# An antibody interface with a Haliscomenobacter DUF559 domain-containing protein

The target, a DUF559 domain-containing protein from Haliscomenobacter: MAKQNDQLEMYYGALTRNFEFAKQNRVNSTPAESALWEELRNKKLKGYKFRRQHPVGIFILDFYCHAAKLAIEIDGEYHLEQEQQLYDRARTELLYQAGIKELRFTNQDILTNLPSVLGTIIQILEK

The starting antibody Fv, numbered sequentially along each chain: VH: EVQLLESGGGLVQPGGSLRLSCAASGFTFSYFGMSWVRQAPGKGLEWVSAISGLSGNTYYADSVKGRFTISRDNSKNTLYLQMNSLRAEDTAVYYCARVHVTSATAFGLWGRGTLVTVSS VL: QSVLTQPPSVSAAPGQKVTISCSGSSSNIGAFDVSWYQQLPGTAPKLLIYDDEYRPSGIPDRFSGSKSGTSATLGITGLQTGDEADYYCGTADDSTNTMVFGGGTKLTVL

Folding the sequences together gives this model.
Amino acid sequence: MAKQNDQLEMYYGALTRNFEFAKQNRVNSTPAESALWEELRNKKLKGYKFRRQHPVGIFILDFYCHAAKLAIEIDGEYHLEQEQQLYDRARTELLYQAGIKELRFTNQDILTNLPSVLGTIIQILEK
Amino acid sequence: EVQLLESGGGLVQPGGSLRLSCAASGFTFSYFGMSWVRQAPGKGLEWVSAISGLSGNTYYADSVKGRFTISRDNSKNTLYLQMNSLRAEDTAVYYCARVHVTSATAFGLWGRGTLVTVSS
Amino acid sequence: QSVLTQPPSVSAAPGQKVTISCSGSSSNIGAFDVSWYQQLPGTAPKLLIYDDEYRPSGIPDRFSGSKSGTSATLGITGLQTGDEADYYCGTADDSTNTMVFGGGTKLTVL
């Protein structure tokens, strides 16, 4: 059907996020995002359904599994993080209030040690 | 503890104006886009307008464009709907709504509604 | 006319199962997640199902949602007299850049 990323960008701003903000921040997947998504999509990881670019309030989660209430975030580079740190802290606060667990990985965790990343995710999913 | 409470409804003549308010409590108001949804007596739900949480971008149903203005005051945790050039077909209960915390399109939190009657 | 089409009414006996359909197009149900709302007489709508299939906290598992193509379905099993209400589907529509609802379905429990 329609491409999910384009349509998510069109609708996040109306209700939970600014459309313009979402477009600026999520135009293309990074290599790490793509590598992890390939392992999560189509229920490939132990049959759990993950969604990509999933909204929580005005924030966007990189990946979300509703059955486990689990968010997975891929951290960006440190020296581009000043506004991002404040944004991330507010997002973490909202996730906690909503009962959503959060796992964070770096780009390098995913690109150089994907089996370990998947193992960690599976441990949380099966608790 | 999480609540939305509408006020400002009442009887108004066609062509008149009315301002609705929605007081939010129990959540961080600025983290959410907000919406107005209305329901004419004996009819279904009709989405009216929305406003984003950060930029204040606004969106309107065609039926109200140019006549209604949505706004918010994040310092007062309050959503507004200014309704001008009112018509009989605007008669409805007006609900304040917020999306579910993990959804872009589903209204998870609703107020009790406030009745607007437009009648000669 | 509603952008999303629902049957105007359905009915069934207590304990039975009903389904309520919601038909749309590629610009709405085919593109975006679907939500379902219950409106008991004299009350505000209440979210039953979001993102096609998920239940908010407090909604029993006898309520279910599914989507196929441009159609969505709400299922209610173990029907109770307290389920007698109006039911609405809702989603976004990218051709108009708006949110849209179905016309509503009145469920009668006989």
């Amino acid at each position: 059907m329609a491409k999910q990323n384009d349509q998510l960008e069109m609708y996040y701003g109306a209700l939970t996020r600014n459309f313009e903000f979402a477009k600026q921040n999520r135009v293309n997947s990074t290599p790490a995002e793509s590598a992890l998504w390939e392992e999560l999509r189509n229920k490939k990881l132990k049959g759990y359904k993950f969604r990509r670019q999933h909204p929580v309030g005005i924030f966007i989660l990189d990946f979300y599994c509703h059955a486990a209430k689990l968010a997975i975030e891929i951290d960006g580079e440190y020296h581009l993080e000043q506004e991002q740190q404040l944004y991330d802290r507010a997002r973490t606060e909202l996730l906690y209030q909503a009962g959503i667990k959060e796992l964070r990985f770096t780009n390098q965790d995913i690109l150089t040690n994907l089996p370990s990343v998947l193992g960690t995710i599976i441990q949380i999913l099966e608790k | 503890e999480v609540q939305l409470l509408e006020s400002g409804g009442g009887l108004v003549q066609p062509g008149g104006s009315l301002r609705l308010s929605c007081a939010a409590s129990g959540f961080t108001f600025s983290y959410f886009g907000m919406s107005w949804v209305r329901q004419a007596p004996g009819k279904g739900l009709e989405w009216v307008s929305a406003i984003s949480g950060l930029s204040g971008n606004t969106y309107y149903a065609d039926s109200v464009k140019g006549r209604f203005t949505i706004s918010r005051d994040n310092s007062k945790n309050t959503l507004y709907l200014q309704m001008n050039s009112l018509r009989a077909e605007d008669t409805a209960v007006y609900y304040c709504a917020r999306v579910h915390v993990t959804s872009a399109t589903a209204f998870g939190l609703w107020g009790r509604g406030t009745l607007v009657t437009v009648s000669s | 006319q509603s952008v999303l089409t629902q049957p105007p009414s359905v009915s069934a006996a207590p304990g039975q199962k009903v389904t309520i359909s919601c038909s749309g197009s590629s610009s709405n149900i085919g593109a975006f997640d679907v939500s379902w709302y219950q409106q008991l007489p004299g009350t505000a709508p209440k979210l039953l199902i979001y993102d096609d299939e998920y239940r908010p906290s407090g909604i029993p598992d006898r309520f279910s949602g599914s989507k196929s193509g441009t159609s969505a379905t709400l299922g209610i099993t173990g029907l109770q007299t307290g389920d007698e209400a109006d039911y609405y589907c809702g989603t976004a529509d990218d051709s108009t850049n708006t949110m849209v609802f179905g016309g509503g379905t009145k469920l009668t429990v006989l």

All structures were computer models, and all effects on binding were predicted from them rather than measured.

## The heavy-chain loops and their light-chain neighbours

The first variant carried heavy-chain p.Tyr59Trp, at a CDR-H2 position that lay against target Gly13 and Ala14. If this change was introduced, binding was predicted to stay about the same. The tryptophan met target Thr16 in a shifted pose, while CDR-H3 lost contacts with target Leu15 and Ala98. The larger ring apparently offered no net advantage, and the starting design remained the template, the best design so far.

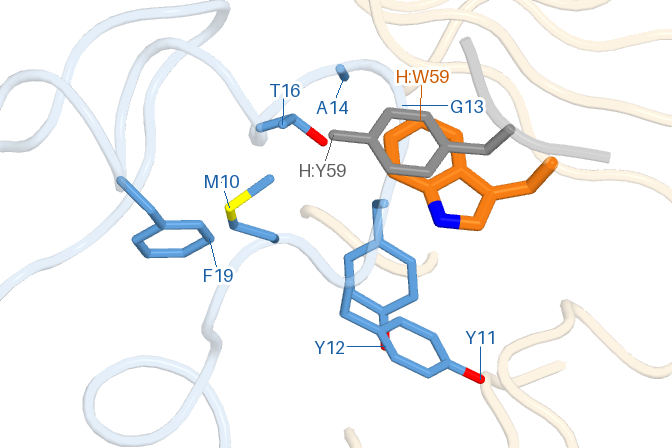
Heavy-chain p.Tyr59Trp near target Gly13, Ala14 and Thr16, with the old side chain gray, the new one orange and target residues blue. Dashes in these pictures mark polar contacts in a single prediction; the text counts only contacts that most of the models share.

Heavy-chain p.Phe32Met/p.Leu54Ile replaced residues that touched target Gly57 and Ile58, respectively. The predicted effect was a looser hold on the target. No reliable pose emerged, but since both replacements were hydrophobic, side-chain shape may have mattered at one site or both.

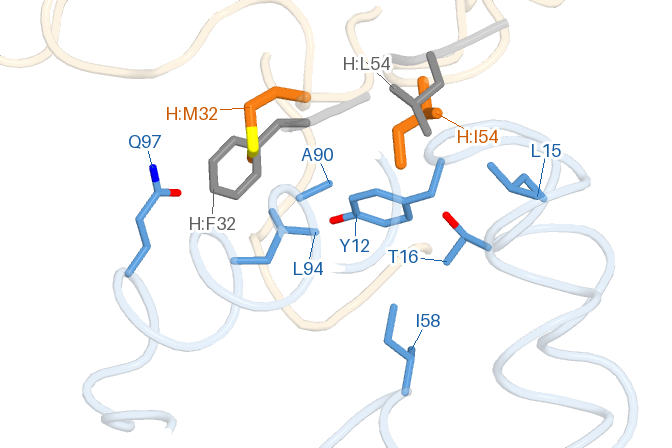
Heavy-chain p.Phe32Met/p.Leu54Ile with target Leu15, Ile58 and Leu94.

Heavy-chain p.Tyr31Phe/p.Leu54Met came with light-chain p.Asn97Leu. Heavy-chain Tyr31 had paired its backbone with target Ile58, rested on target Phe59, Ala90 and Leu94, and hydrogen-bonded to target Glu93. Heavy-chain Leu54 had touched target Ile58, and the asparagine had grazed target Met10, Tyr11 and Phe19. Once these changes were in the sequence, computed affinity was lower. The binding geometry was uncertain; loss of the tyrosine hydroxyl was one possible cause.

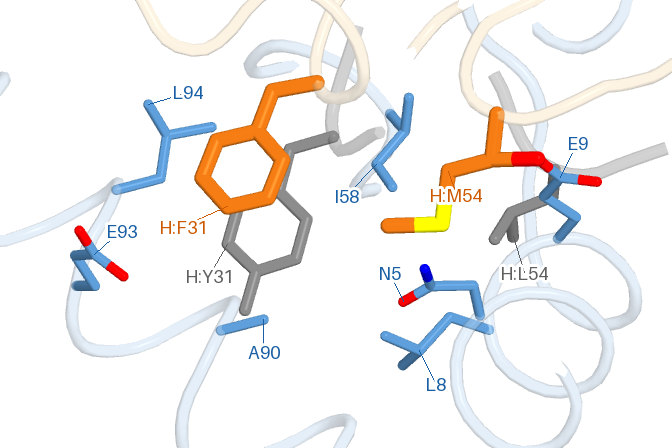
Heavy-chain p.Tyr31Phe/p.Leu54Met with target Ile58, Ala90, Glu93 and Leu94.

Light-chain p.Arg55His/p.Asp94Asn altered an arginine with no steady partner and an aspartate that brushed target Gln7. Compared with the template, the pair was predicted to preserve affinity. The pose moved, the asparagine skimmed target Glu20, and contacts with target Leu15 and a hydrogen bond to target His66 disappeared. Neither charge seemed essential in this template, which was retained.

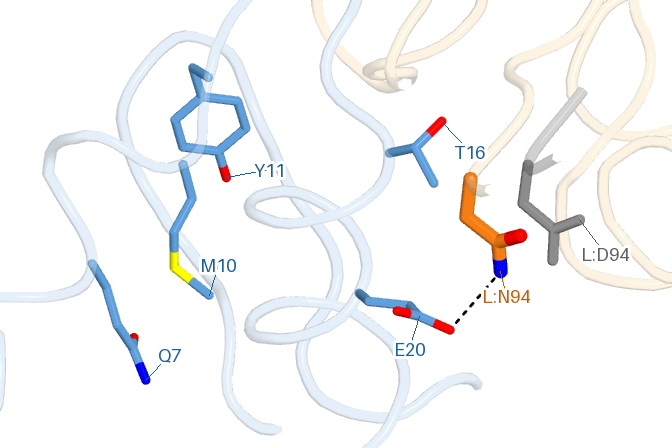
Light-chain p.Asp94Asn with target Gln7, Tyr11 and Glu20.

Heavy-chain p.Ser55Ala/p.Thr102Val was combined with light-chain p.Phe32Gly. The serine had no lasting contact, the threonine made a backbone hydrogen bond with target His54, and the phenylalanine leaned on target Gln7 and Tyr11. The predicted consequence was much worse binding. The complex could not be modelled with confidence. Trading an aromatic ring for flexible glycine was a plausible cost, as was losing the threonine hydroxyl.

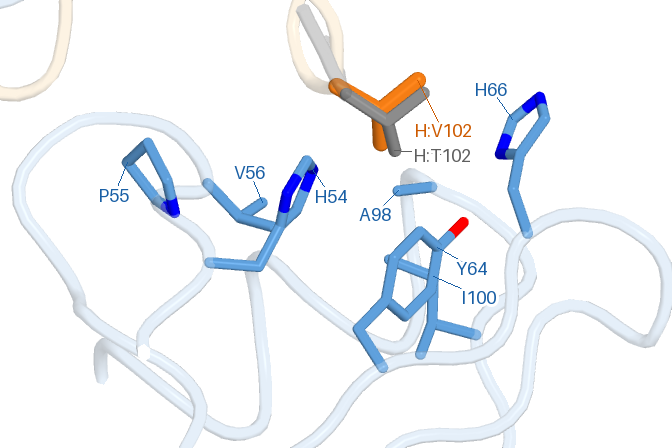
Heavy-chain p.Thr102Val with target His54, Pro55, Val56 and Tyr64.

## CDR-H1, CDR-H2 and CDR-L1

Heavy-chain p.Gly33Pro/p.Ile51Tyr came with light-chain p.Asn97Tyr. The glycine had shared a backbone hydrogen bond with target Leu15; the isoleucine had only grazed target Ala14, and the asparagine target Met10, Tyr11 and Phe19. Scoring suggested better binding, and this variant became the template.

In a shifted pose, the proline lay against target Thr16, Gly57 and Ile58, light-chain Tyr97 met target Tyr12, and heavy-chain Tyr51 had no steady partner. Target Leu15 exchanged its CDR-H3 contacts for heavy-chain Tyr59. Proline cannot donate a backbone hydrogen bond, but its compact, rigid ring may have compensated, although its contribution was not isolated.

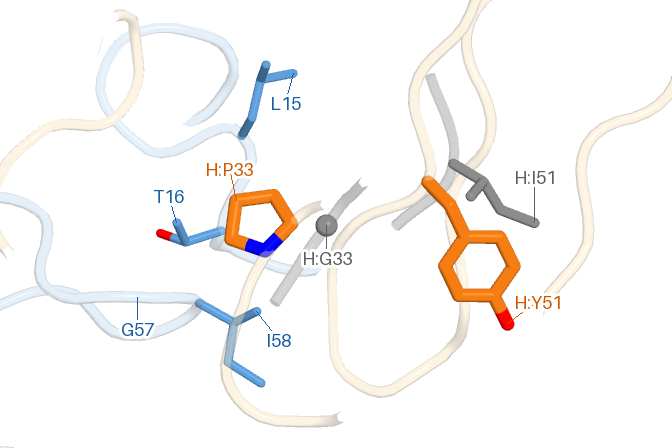
Heavy-chain p.Gly33Pro/p.Ile51Tyr with target Leu15, Thr16, Gly57 and Ile58.

Light-chain p.Asp33Gln/p.Asp93Trp removed two carboxylates, the first salt-bridged to target Arg51 and the second without a regular target contact. If both changes were introduced, binding was expected to weaken greatly. No dependable pose was found. Neutral glutamine could not preserve the salt bridge, a likely penalty, though the bulky tryptophan might also have disturbed CDR-L3.

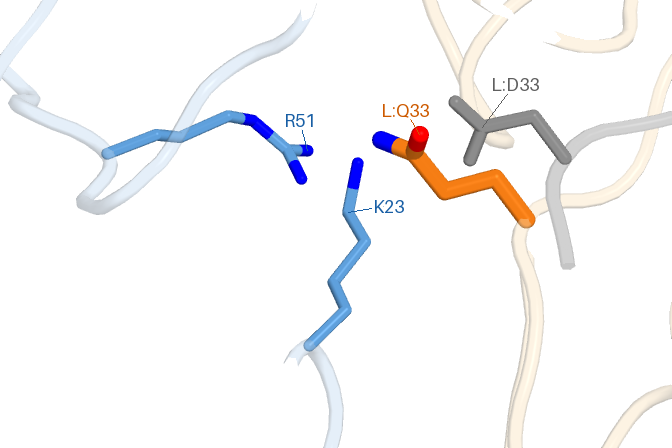
Light-chain p.Asp33Gln with target Lys23 and Arg51.

Heavy-chain p.Ser52Leu/p.Tyr59Leu replaced two residues that touched target Leu15; the serine also hydrogen-bonded to the backbone of target Leu15 and Thr16. The modelled effect was a tighter hold, and both changes were carried forward. Heavy-chain Leu52 scarcely reached target Ile58, while heavy-chain Leu59 settled against target Leu15 and Phe19. This nonpolar packing may have outweighed the lost hydrogen bonds, but neither leucine was tested alone.

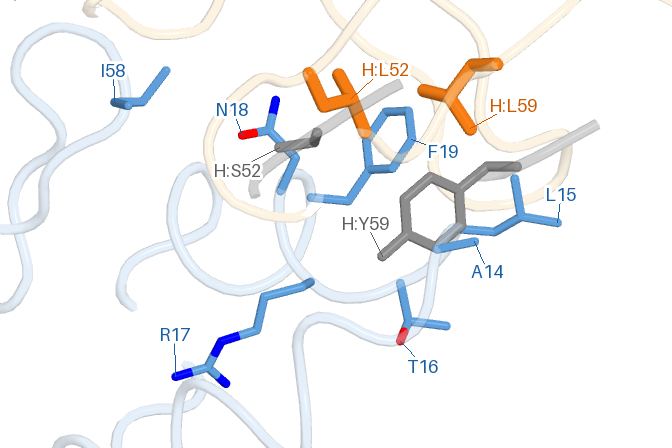
Heavy-chain p.Ser52Leu/p.Tyr59Leu with target Leu15, Thr16, Phe19 and Ile58.

Heavy-chain p.Leu59Trp and light-chain p.Ala31Thr changed the leucine on target Leu15 and Phe19 and an alanine that skirted target Ala22 and Lys23. Once they were in the sequence, predicted affinity was essentially unchanged, and the template stood. The pose shifted, with the tryptophan on target Thr16 and the threonine on target Lys23. Tryptophan again seemed merely to exchange one contact surface for another.

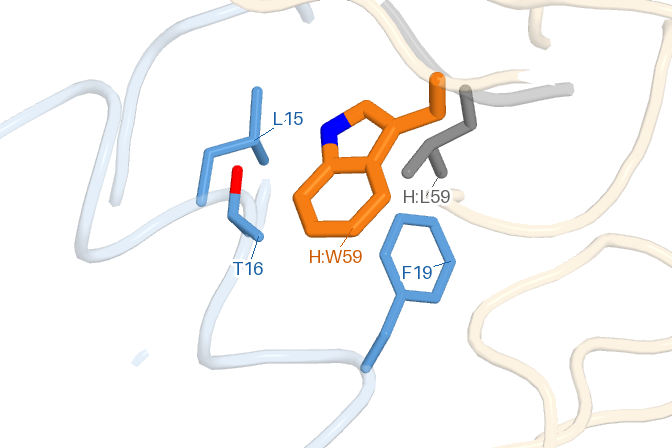
Heavy-chain p.Leu59Trp with target Leu15, Thr16 and Phe19.

## The target helices around Phe19 and Leu94

Heavy-chain p.Tyr31Leu/p.Leu59Tyr replaced the tyrosine that engaged target Ile58, Phe59, Ala90, Glu93 and Leu94, and the leucine on target Leu15 and Phe19. Relative to the template, the pair was predicted to reduce affinity. Heavy-chain Leu31 kept the backbone bond but lost target Glu93 and Leu94, and the restored tyrosine touched only target Phe19. Heavy-chain Thr28 also lost its hydrogen bond to target Gln97. Leucine probably lacked the reach and polar tip to engage that helix fully.

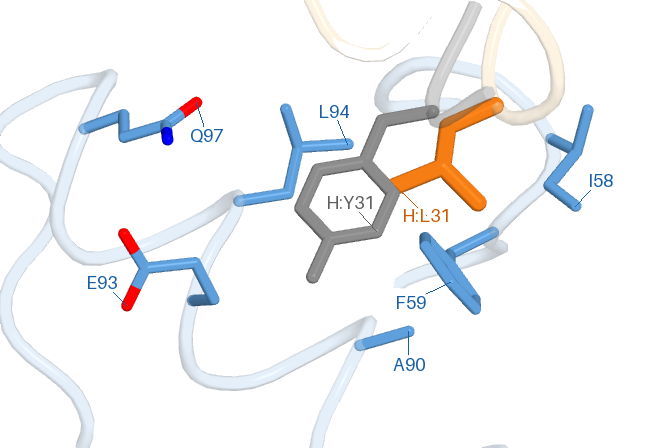
Heavy-chain p.Tyr31Leu with target Ile58, Phe59, Glu93 and Leu94.

Heavy-chain p.Ser55Glu and light-chain p.Tyr97Gln altered a serine that brushed target Tyr12 and a tyrosine that by then rested on target Phe19. Scoring pointed to better binding, making this variant the template. Neither new side chain had a steady target partner, and heavy-chain Leu54 and Leu59 lost their packing on target Ile58 and Leu15, respectively. The contacts did not explain the gain.

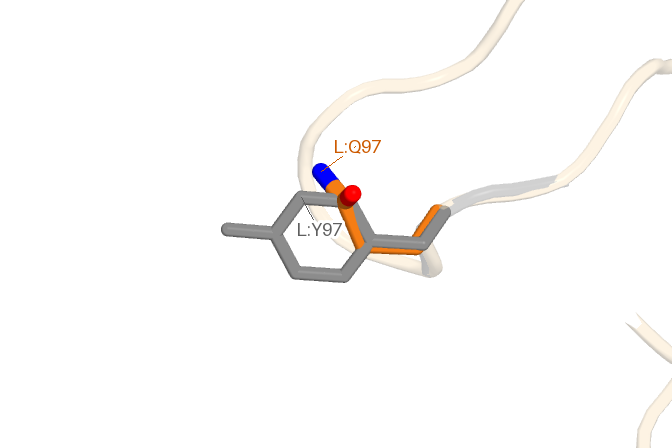
Light-chain p.Tyr97Gln, with the old binder laid onto the new pose and no target residue near enough to draw.

Heavy-chain p.Thr28Arg/p.Val101Phe replaced a threonine hydrogen-bonded to target Gln97 and a valine that paired backbones with target Gly57 while touching target Leu94 and Ala98. The computed consequence was far worse binding. Yet the arginine formed a salt bridge with target Glu93, and the phenylalanine kept the valine's contacts and added target Val56. The bond to target Gln97 was gone, however, as was the packing of heavy-chain Tyr31 on target Glu93. Competition for that glutamate, or crowding by the new ring, may have cost more than the added contacts returned.

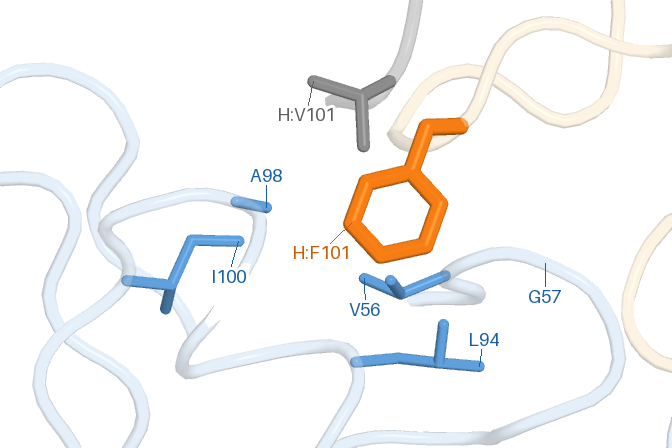
Heavy-chain p.Val101Phe with target Val56, Gly57, Leu94 and Ala98.

## Around target Ile58 and Glu9

Heavy-chain p.Tyr31Leu/p.Pro33Phe changed the tyrosine spanning target Ile58, Phe59 and the Glu93 helix, and the proline on target Gly57 and Ile58. If this pair was introduced, binding was predicted to weaken sharply. The phenylalanine kept the proline's partners, but the pose shifted, bringing heavy-chain Thr102 onto target Val56, and the leucine missed target Ala90 and Glu93. Losing proline's rigidity may have compounded the loss of the tyrosine.

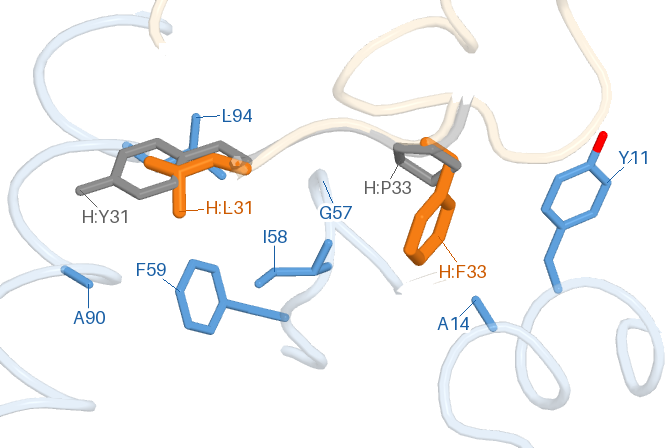
Heavy-chain p.Tyr31Leu/p.Pro33Phe with target Gly57, Ile58, Phe59 and Leu94, the old binder laid onto the new pose.

Heavy-chain p.Gly53Leu accompanied light-chain p.Tyr50Gln. The glycine had lightly touched target Glu9 and Ile58, while the framework tyrosine both packed against and hydrogen-bonded to target His66. The expected effect was a much looser hold. With no trustworthy pose, crowding in CDR-H2 and loss of the aromatic contact both remained possible explanations.

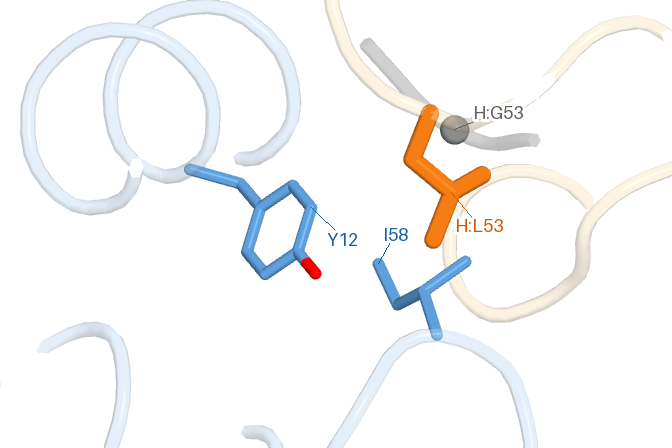
Heavy-chain p.Gly53Leu with target Tyr12 and Ile58, the variant laid onto the earlier design's pose.

Heavy-chain p.Tyr31Arg altered only the residue that contacted target Ile58, Phe59, Ala90, Glu93 and Leu94. Scoring suggested far poorer binding. The antibody could not be placed reliably. Although arginine could in principle pair with the glutamate, its flexible, charged side chain probably suited the surrounding nonpolar surface poorly.

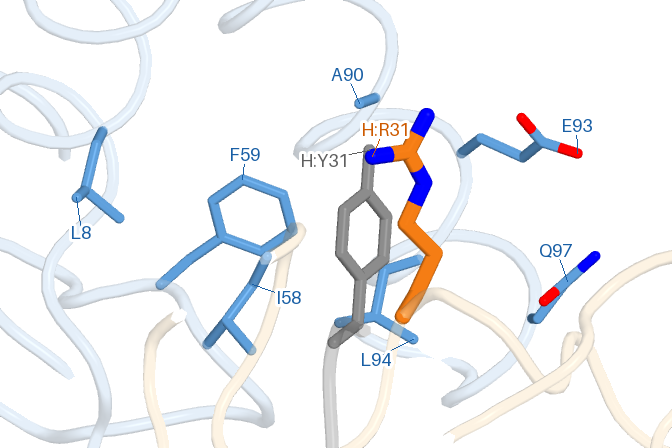
Heavy-chain p.Tyr31Arg with target Phe59, Ala90, Glu93 and Leu94.

Heavy-chain p.Ser30Ile/p.Tyr31Asn replaced a serine lying on target Asn5 and the same tyrosine between target Phe59 and the Glu93 helix. Once both changes were present, modelled affinity was lower. The isoleucine just reached target Leu8 and Ile58, and the asparagine retained only the backbone bond and contact with target Phe59. Contacts with target Gly13 and Phe19 appeared elsewhere, while the bond to target Gln97 vanished. Asparagine seemed too short to reach the helix.

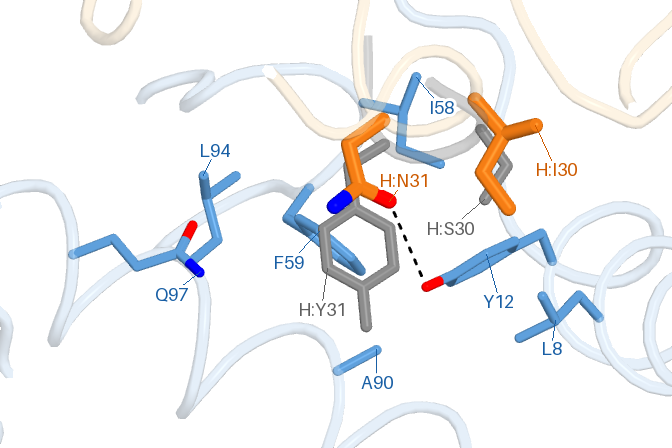
Heavy-chain p.Ser30Ile/p.Tyr31Asn with target Leu8, Ile58, Phe59 and Leu94.

Heavy-chain p.Tyr51Arg replaced a tyrosine that, in this template, hydrogen-bonded to target Glu9. Compared with the template, the change was predicted to enhance affinity, and it was kept. The arginine made no persistent target contact, but heavy-chain Leu52 gained packing on target Asn18, and heavy-chain Glu55 on target Met10. The benefit may therefore have been indirect, through a repositioned CDR-H2.

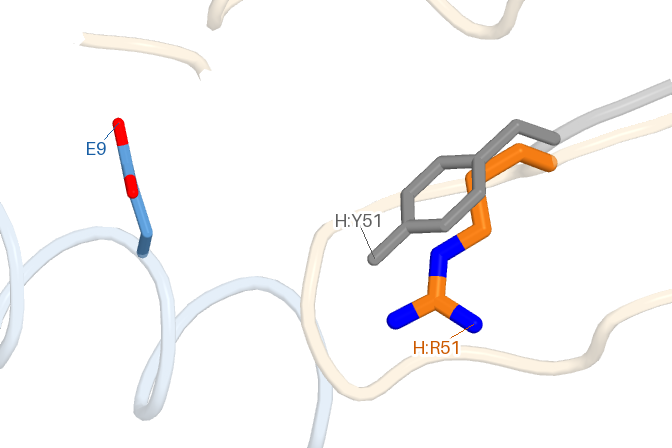
Heavy-chain p.Tyr51Arg with target Glu9.

## The interface as a whole

That last variant was the best overall, with a confidently modelled interface and far better predicted binding than the start. It carried heavy-chain p.Gly33Pro/p.Ile51Arg/p.Ser52Leu/p.Ser55Glu/p.Tyr59Leu and light-chain p.Asn97Gln.

Its sequence: VH: EVQLLESGGGLVQPGGSLRLSCAASGFTFSYFPMSWVRQAPGKGLEWVSARLGLEGNTLYADSVKGRFTISRDNSKNTLYLQMNSLRAEDTAVYYCARVHVTSATAFGLWGRGTLVTVSS VL: QSVLTQPPSVSAAPGQKVTISCSGSSSNIGAFDVSWYQQLPGTAPKLLIYDDEYRPSGIPDRFSGSKSGTSATLGITGLQTGDEADYYCGTADDSTQTMVFGGGTKLTVL

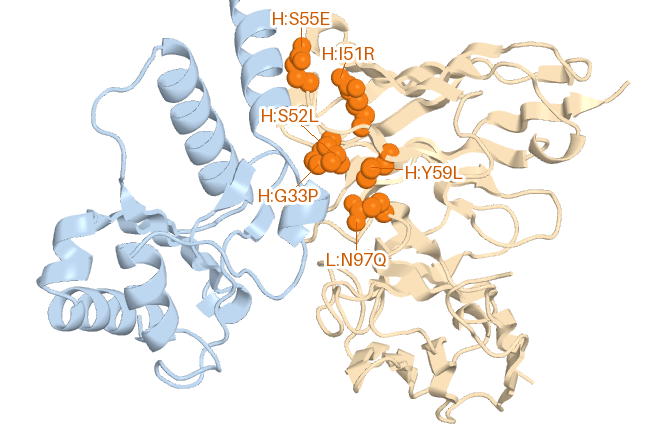
The whole final complex, with the target pale blue, the binder pale orange and side chains differing from the start as orange spheres.

The predictions favored a core in which heavy-chain Tyr31 and Val101 paired backbones with target Ile58 and Gly57 and packed against the Leu94 helix. Heavy-chain position 31 appeared to need an aromatic ring with a hydroxyl: every variant replacing it fared worse, although only arginine was tested alone. Compact heavy-chain residues completed this core, with Pro33 on target Gly57 and Ile58, Thr28 bonded to target Gln97, and Thr102 at target His54.

On the light chain, the favored designs kept acidic Asp33 opposite target Arg51, aromatic Tyr50 on target His66, and Phe32, which ended beside target Ala22 and Lys23. There was more freedom at heavy-chain positions 51, 52, 55 and 59 and light-chain position 97, where predicted gains did not always follow direct contacts. Mostly on the evidence of combined changes, the predictions argued against enlarging heavy-chain Pro33, Gly53 or Val101, removing the light-chain charge and rings just named, or pursuing a salt bridge to target Glu93 at the expense of heavy-chain Tyr31.